The target is a VapC ribonuclease from Actinomycetes, a member of a family best known as the toxins of bacterial toxin–antitoxin systems. The site is a mostly helical surface that mixes hydrophobic side chains with polar and acidic ones.

Target sequence: MIVCDTGPLVAAALAEDDHHHACVELFTGLHLAGRALLVPPTVVAEVGYLLAREAGAAVEAMFLDSIADGDFRVADLLPDDYRRAADLVRRYRDLPLGTTDATVIALTERLGLTEVATLDRRHFAVVRPQHVDGLVLLP

Starting design, a 68-residue minibinder: MKILLDDNPSFLFFLIMKLAREYQENNKSPEGDEEARRAVKTLEDMADNGASAEEIVKKKEELEKAAQ

Co-folded model of the target and the binder:
């Protein structure tokens, strides 16, 4: 299982994005390998907003349909994930680490996962997760 | 939805993911994985070469049938 951040999903969905081809290849390769693509609700909301803004409601709806069809799996956040995310936001306020990224990290820690899809390598490389020495960042 | 697809190439990713899922569900061998990757590359190449959304959707449907 791999936790997905907002950046790669938006890049894969927007043909003009500089990272479009790399992110499309990433997700199709992971999907063909039978790897579950986990998305926290915070990422769903952020992707939906950006797709609506940049490409329109039809593309946003296609993203939501892809979740309903099982191409991405929503992983719900627990109260303790929000507590952990708040601690991360406070600790890394100088980056700054935002709520969405903090929930990606908290979810990854709780599930014992090591791989994250993100284009924000600077933020994710700096943050020290609790369960491993570092996250493996994809692509 | 067809009219929106014709005017918005951003749909390609979601069509590719759906195609990959169909291949993965119908063929779980190394040979099937290679066939799926070739099918995905076919759609990507069509998009890169300026194929319309309608042409890409039609090709995707053909590739899905071949996966069955």
């Amino acid at each position: 299982m791999i936790v997905c951040d907002t950046g790669p999903l938006v890049a894969a969905a927007l043909a003009e994005d500089d990272h479009h081809h790399a992110c499309v290849e990433l997700f199709t390769g992971l999907h063909l390998a039978g790897r579950a693509l986990l998305v926290p609700p915070t990422v769903v909301a952020e992707v939906g907003y950006l797709l609506a803004r940049e490409a329109g409601a039809a593309v946003e709806a296609m993203f939501l349909d892809s979740i309903a069809d099982g191409d991405f799996r929503v992983a719900d956040l627990l109260p303790d994930d929000y507590r952990r995310a708040a601690d991360l936001v406070r600790r890394y306020r100088d980056l700054p680490l935002g709520t969405t990224d903090a929930t990606v990290i908290a979810l990854t820690e709780r599930l014992g996962l090591t791989e994250v899809a993100t284009l924000d390598r600077r933020h994710f490389a700096v943050v020290r997760p609790q369960h491993v020495d570092g996250l493996v960042l994809l692509p | 939805m067809k009219i929106l697809l014709d005017d918005n190439p951003s749909f390609l990713f979601f069509l590719i993911m759906k195609l990959a899922r169909e291949y993965q569900e119908n063929n779980k061998s190394p040979e099937g994985d290679e066939e799926a990757r070739r099918a995905v590359k076919t759609l990507e190449d069509m998009a890169d070469n300026g194929a319309s959304a309608e042409e890409i959707v039609k090709k995707k449907e053909e590739l899905e049938k071949a996966a069955q």

All structures and binding outcomes here are computational estimates, and none has been measured.

The binder's first helix lays Phe13, Phe14 and Met17 on a patch that includes target Ala13, Phe27, Met62, Phe63 and Phe72, while its Arg21 pairs with target Asp71. The second helix rests against target Leu32. Each step alters the parent, meaning the best design so far.

The first step changes binder Asn8, a loop residue hydrogen-bonded to the backbone of target Ala55, to Ser. Binding should persist about unchanged, and the parent stays. The serine makes no lasting contact, and binder Ser10 also loses its hydrogen bond to target Ala13, which suggests that neither bond is decisive here.

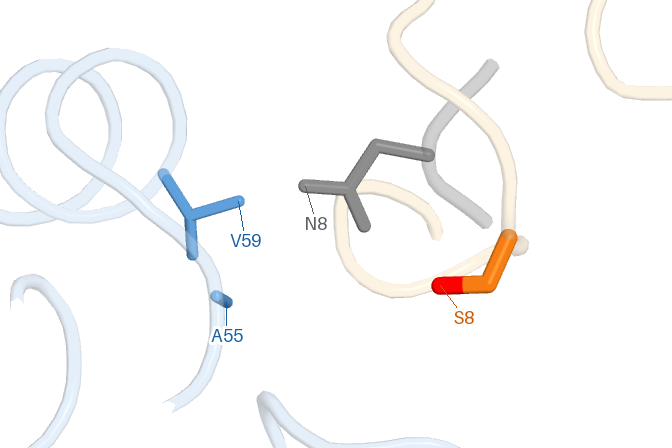
Asn8 to Ser beside target Ala55 and Val59, with the old side chain gray, the new one orange and target residues blue. In every panel, a dashed line is a polar contact in that particular model; the description keeps to bonds found in a majority of the models.

Next, binder Leu4, a loop residue with no stable hold on the target, goes to Asp. The change is predicted to be affinity-neutral and is dropped. The aspartate is equally unengaged, and new packing of binder Phe11 against target Ala58 and Val59 brings no evident benefit.

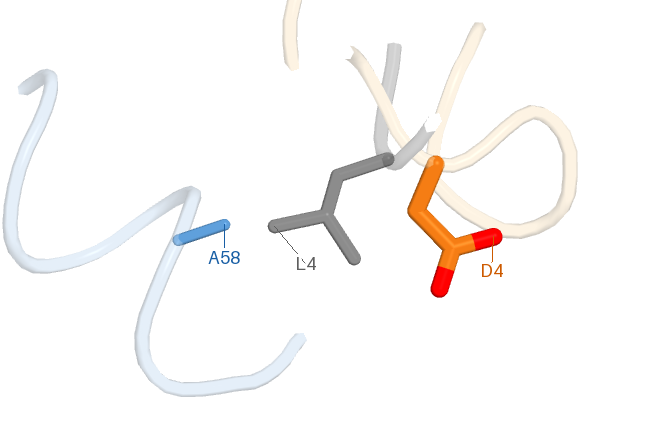
Leu4 to Asp, shown with target Ala58.

Binder Met17, which lies against target Phe27, Thr28 and His31, goes to Val. This renders the binder more potent in the model, and the variant becomes the parent. Val17 contacts target His31, Asp71 and Phe72. Elsewhere, binder Lys18 and Arg37 gain salt bridges to target Asp71 and Glu25 respectively, and binder Gln24 reaches target Gly34. The shorter side chain may let the helices settle where those charges can pair.

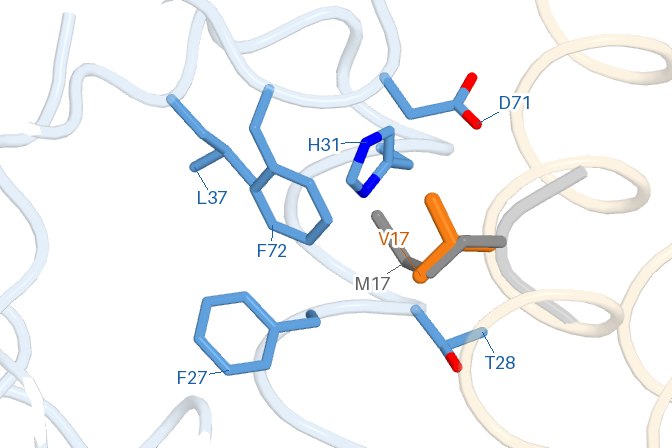
Met17 to Val among target Phe27, Thr28, His31, Asp71 and Phe72.

The next step combines Phe13 to Tyr with Arg37 to Leu. Binder Phe13 sits among target Ala12, Ala13, Phe27 and Phe72, while Arg37 pairs with target Glu25 and leans on Leu32. Binding should weaken greatly, so the parent stays. The complex cannot be placed reliably, leaving no contacts to interpret. Burying a hydroxyl and removing a salt bridge could both cost, but this step cannot separate them.

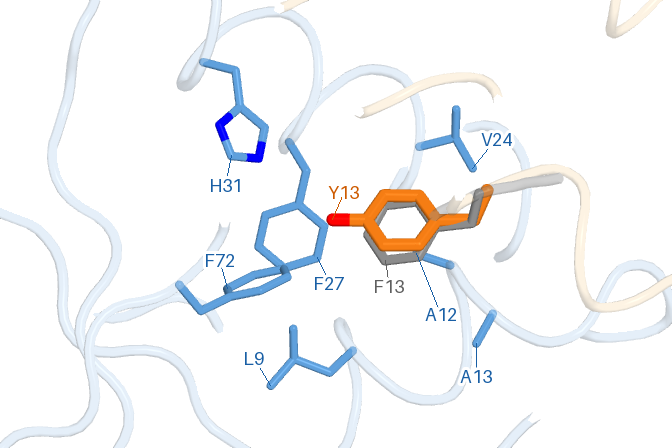
Phe13 to Tyr among target Ala12, Ala13, Phe27 and Phe72.

Binder Lys28, in the loop between the first two helices and without persistent target contact, goes to Pro. This is a predicted affinity-enhancing change, and it is carried forward. Proline does not engage the target either, so contacts do not explain the gain; it may stiffen the turn.

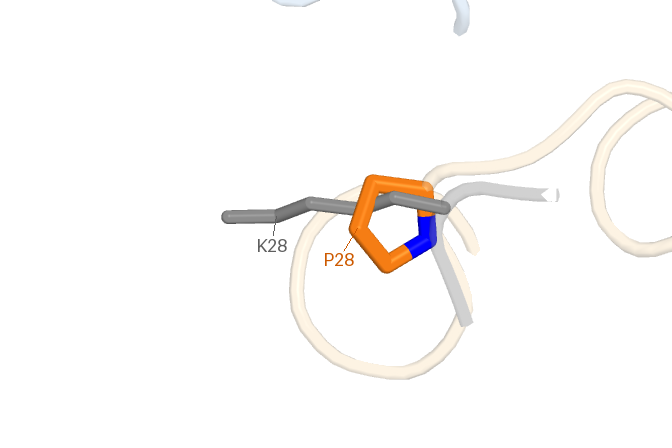
Lys28 to Pro, with no target residue near enough to draw.

Binder Arg37, still paired with target Glu25 and resting on Leu32, now goes to Asp. The binder is computed to be far less potent, and arginine stays. Asp37 only grazes target Leu32. Binder Val40 gains packing against target Thr28, but binder Ile16 and Gln24 lose target Val24 and His31. Replacing a salt bridge with neighbouring like charges probably contributes to the loss.

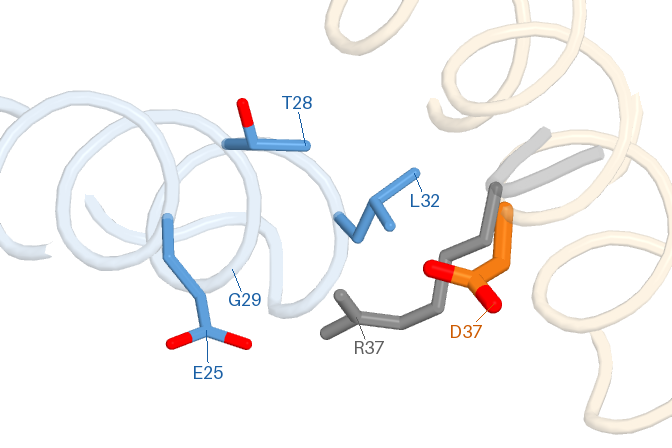
Arg37 to Asp near target Glu25, Thr28 and Leu32.

On the second helix, binder Val40, which just brushes target Thr28, goes to Arg. Binding is expected to weaken, and the change is not kept. Yet Arg40 forms a salt bridge with target Glu25 and a hydrogen bond to Thr28, while binder Ile16 loses target Val24. The new arginine may compete with binder Arg37 for the same carboxylate, or its bulk may disturb nearby packing.

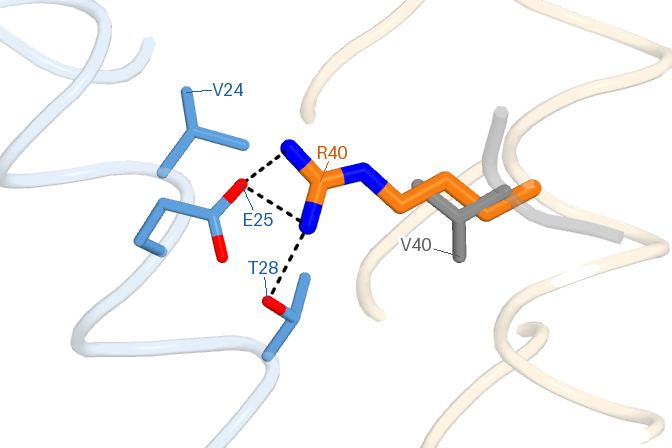
Val40 to Arg beside target Val24, Glu25 and Thr28.

Binder Phe13 to Tyr is then tried alone, in the pocket of target Ala12, Ala13, Phe27 and Phe72. It is modelled as affinity-reducing, so phenylalanine stays. The tyrosine keeps the same neighbours, but binder Val17 loses target Phe72, even as binder Phe14 and Lys18 pick up target Ser66 and Asp69. This nonpolar pocket probably offers a hydroxyl little in return for the water it gives up.

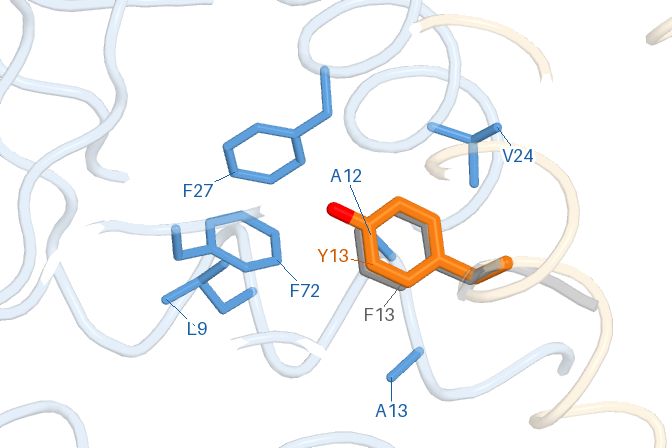
Phe13 to Tyr, shown with target Leu9, Ala12, Ala13, Phe27 and Phe72.

Binder Arg37, the partner of target Glu25 and Leu32, next goes to Val. This leaves the binder far less potent in the prediction, and the parent stands. Valine scarcely reaches target Leu32 and cannot pair with Glu25. Since a neutral residue also does badly, repulsion alone is unlikely to explain the aspartate result; arginine's positive charge and reach seem to be what is missed.

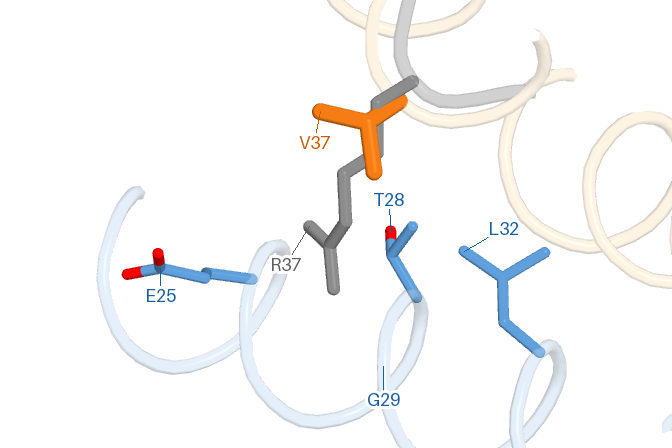
Arg37 to Val near target Glu25, Thr28 and Leu32.

Phe14 to Met and Asp33 to Tyr come together. Binder Phe14 nestles against target Ala13, Met62 and Phe63, whereas binder Asp33 only skims target Leu32. Binding should weaken sharply, and neither change is retained. No trustworthy arrangement of the complex emerges. Loss of the aromatic ring is a plausible cause, though the tyrosine could share the blame.

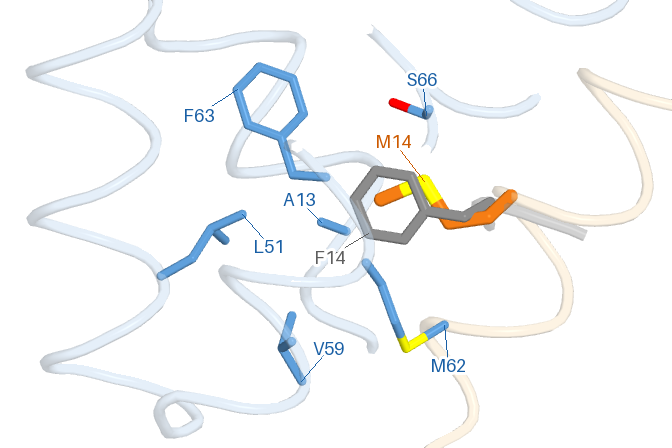
Phe14 to Met among target Ala13, Leu51, Met62 and Phe63.

Binder Leu5 goes to Val. This loop residue touched target Met62 at the start but has no regular contact in the current parent. The change is computed to be affinity-neutral and is set aside. Valine finds no partner either, consistent with a position that contributes little.

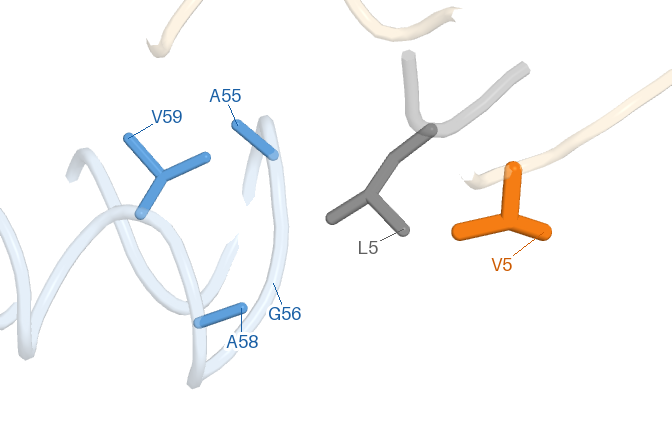
Leu5 to Val, shown with target Ala55, Ala58 and Val59.

Another step pairs Val40 to Ile with Lys60 to Phe. Binder Val40 lightly touches target Thr28, and Lys60, on the third helix, has no settled target contact. Together they render the binder more potent by prediction, and both enter the parent. Ile40 still only grazes target Thr28, and Phe60 remains unengaged. Binder Lys18 gains packing against target Asp71, while binder Ala36 loses target Leu32. These shifts do not clearly explain the gain, and neither change can be credited alone.

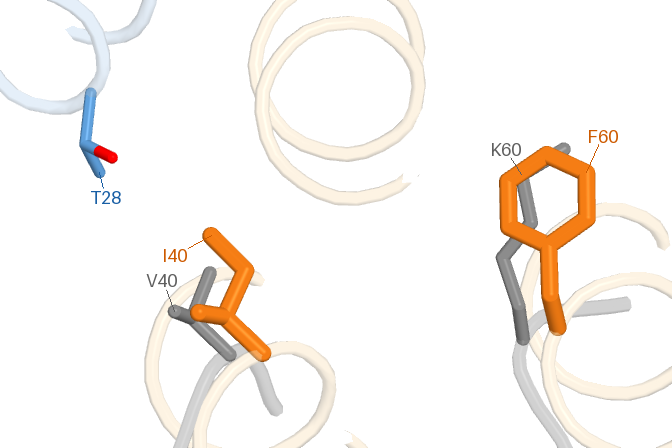
Val40 to Ile and Lys60 to Phe, shown with target Thr28.

Binder Arg21 goes to Tyr. The arginine lies along target His31, Gly70 and Asp71, forms a salt bridge with that aspartate, and hydrogen-bonds to the backbone of target Asp69. Binding should weaken, so arginine stays. Tyrosine retains only target His31, and binder Lys18 loses its packing against target Asp71. A neutral ring apparently cannot replace a cation at this acidic edge.

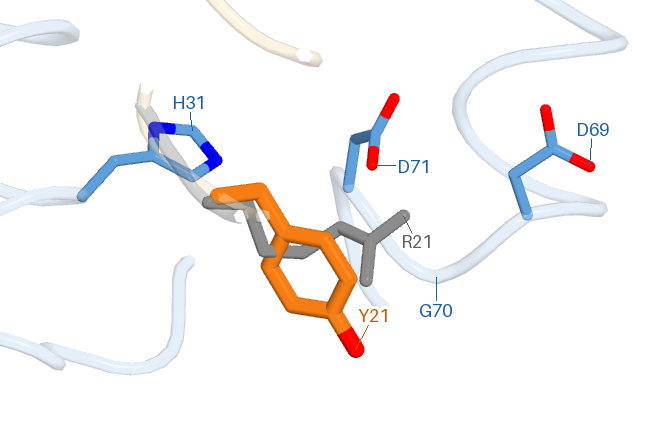
Arg21 to Tyr beside target His31, Asp69, Gly70 and Asp71.

Binder Phe14, seated against target Ala13, Met62 and Phe63, now goes to Asn. This is predicted to be strongly affinity-reducing and is discarded. The model gives no dependable bound structure. A small polar amide probably leaves the hydrophobic hollow unfilled, and the result fits a need for the ring, which the methionine variant also lacked.

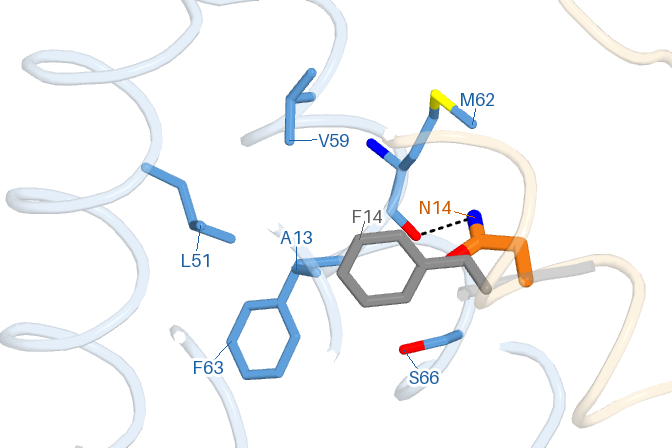
Phe14 to Asn among target Ala13, Leu51, Met62 and Phe63.

Binder Ser10, which hydrogen-bonds to the backbone of target Ala13 and touches Val59, goes to His. The modelled binder is about as potent as before, and serine stays. Histidine contacts target Leu14, Ala15, Ala55 and Val59 and bonds to the Ala15 backbone instead. It seems to trade one workable arrangement for another, despite its broader footprint.

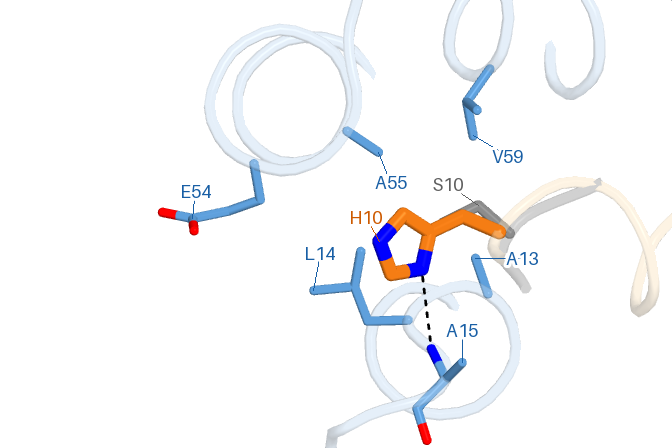
Ser10 to His near target Ala13, Leu14, Ala15, Ala55 and Val59.

Binder Pro9, which rests on target Ala15 just before the first helix, goes to Tyr. Binding is expected to strengthen, and the change is kept. The tyrosine makes no sustained target contact, so direct packing does not account for the gain. Removing proline may relax the entry into the helix.

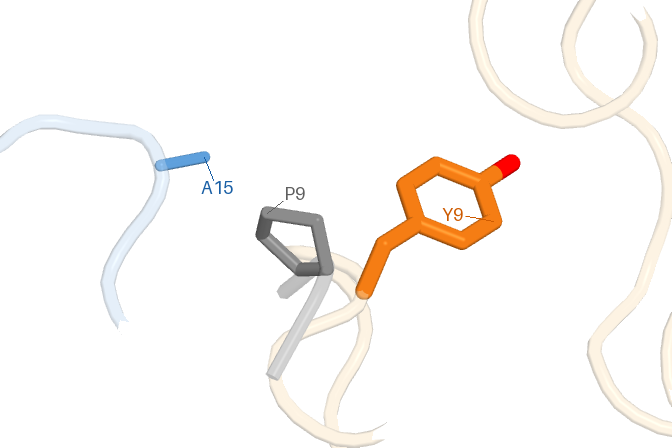
Pro9 to Tyr, shown with target Ala15.

The best design overall carries Pro9 to Tyr, Met17 to Val, Lys28 to Pro, Val40 to Ile and Lys60 to Phe. It is predicted to bind far better than the start, with a confidently modelled interface.

Final sequence: MKILLDDNYSFLFFLIVKLAREYQENNPSPEGDEEARRAIKTLEDMADNGASAEEIVKKFEELEKAAQ

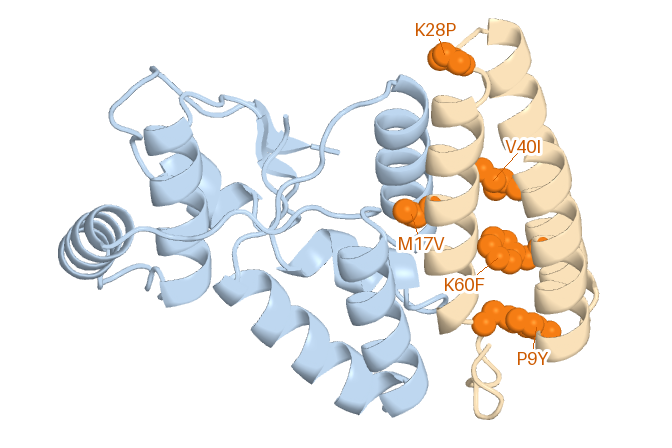
The final complex, with the target pale blue, the binder pale orange and side chains that differ from the start as orange spheres.

Against this target, the predictions favor a hydrophobic helical face flanked by positive charges. Binder positions 13 and 14 do best with phenylalanine, the former against target Phe27 and Phe72 and the latter against target Leu51, Met62 and Phe63. Compact valine suits position 17 better than methionine. At the edges, long cations are favored: binder Arg21 and Lys18 facing target Asp69 and Asp71, and especially binder Arg37 reaching target Glu25 while resting on Leu32.

The predictions disfavor polar groups at the phenylalanine positions, replacing the arginine at 21 or 37, and adding another at 40. Extra contacts alone do not promise a gain, and loop positions with no direct hold on the target, such as binder Tyr9 and Pro28, can still improve predicted binding.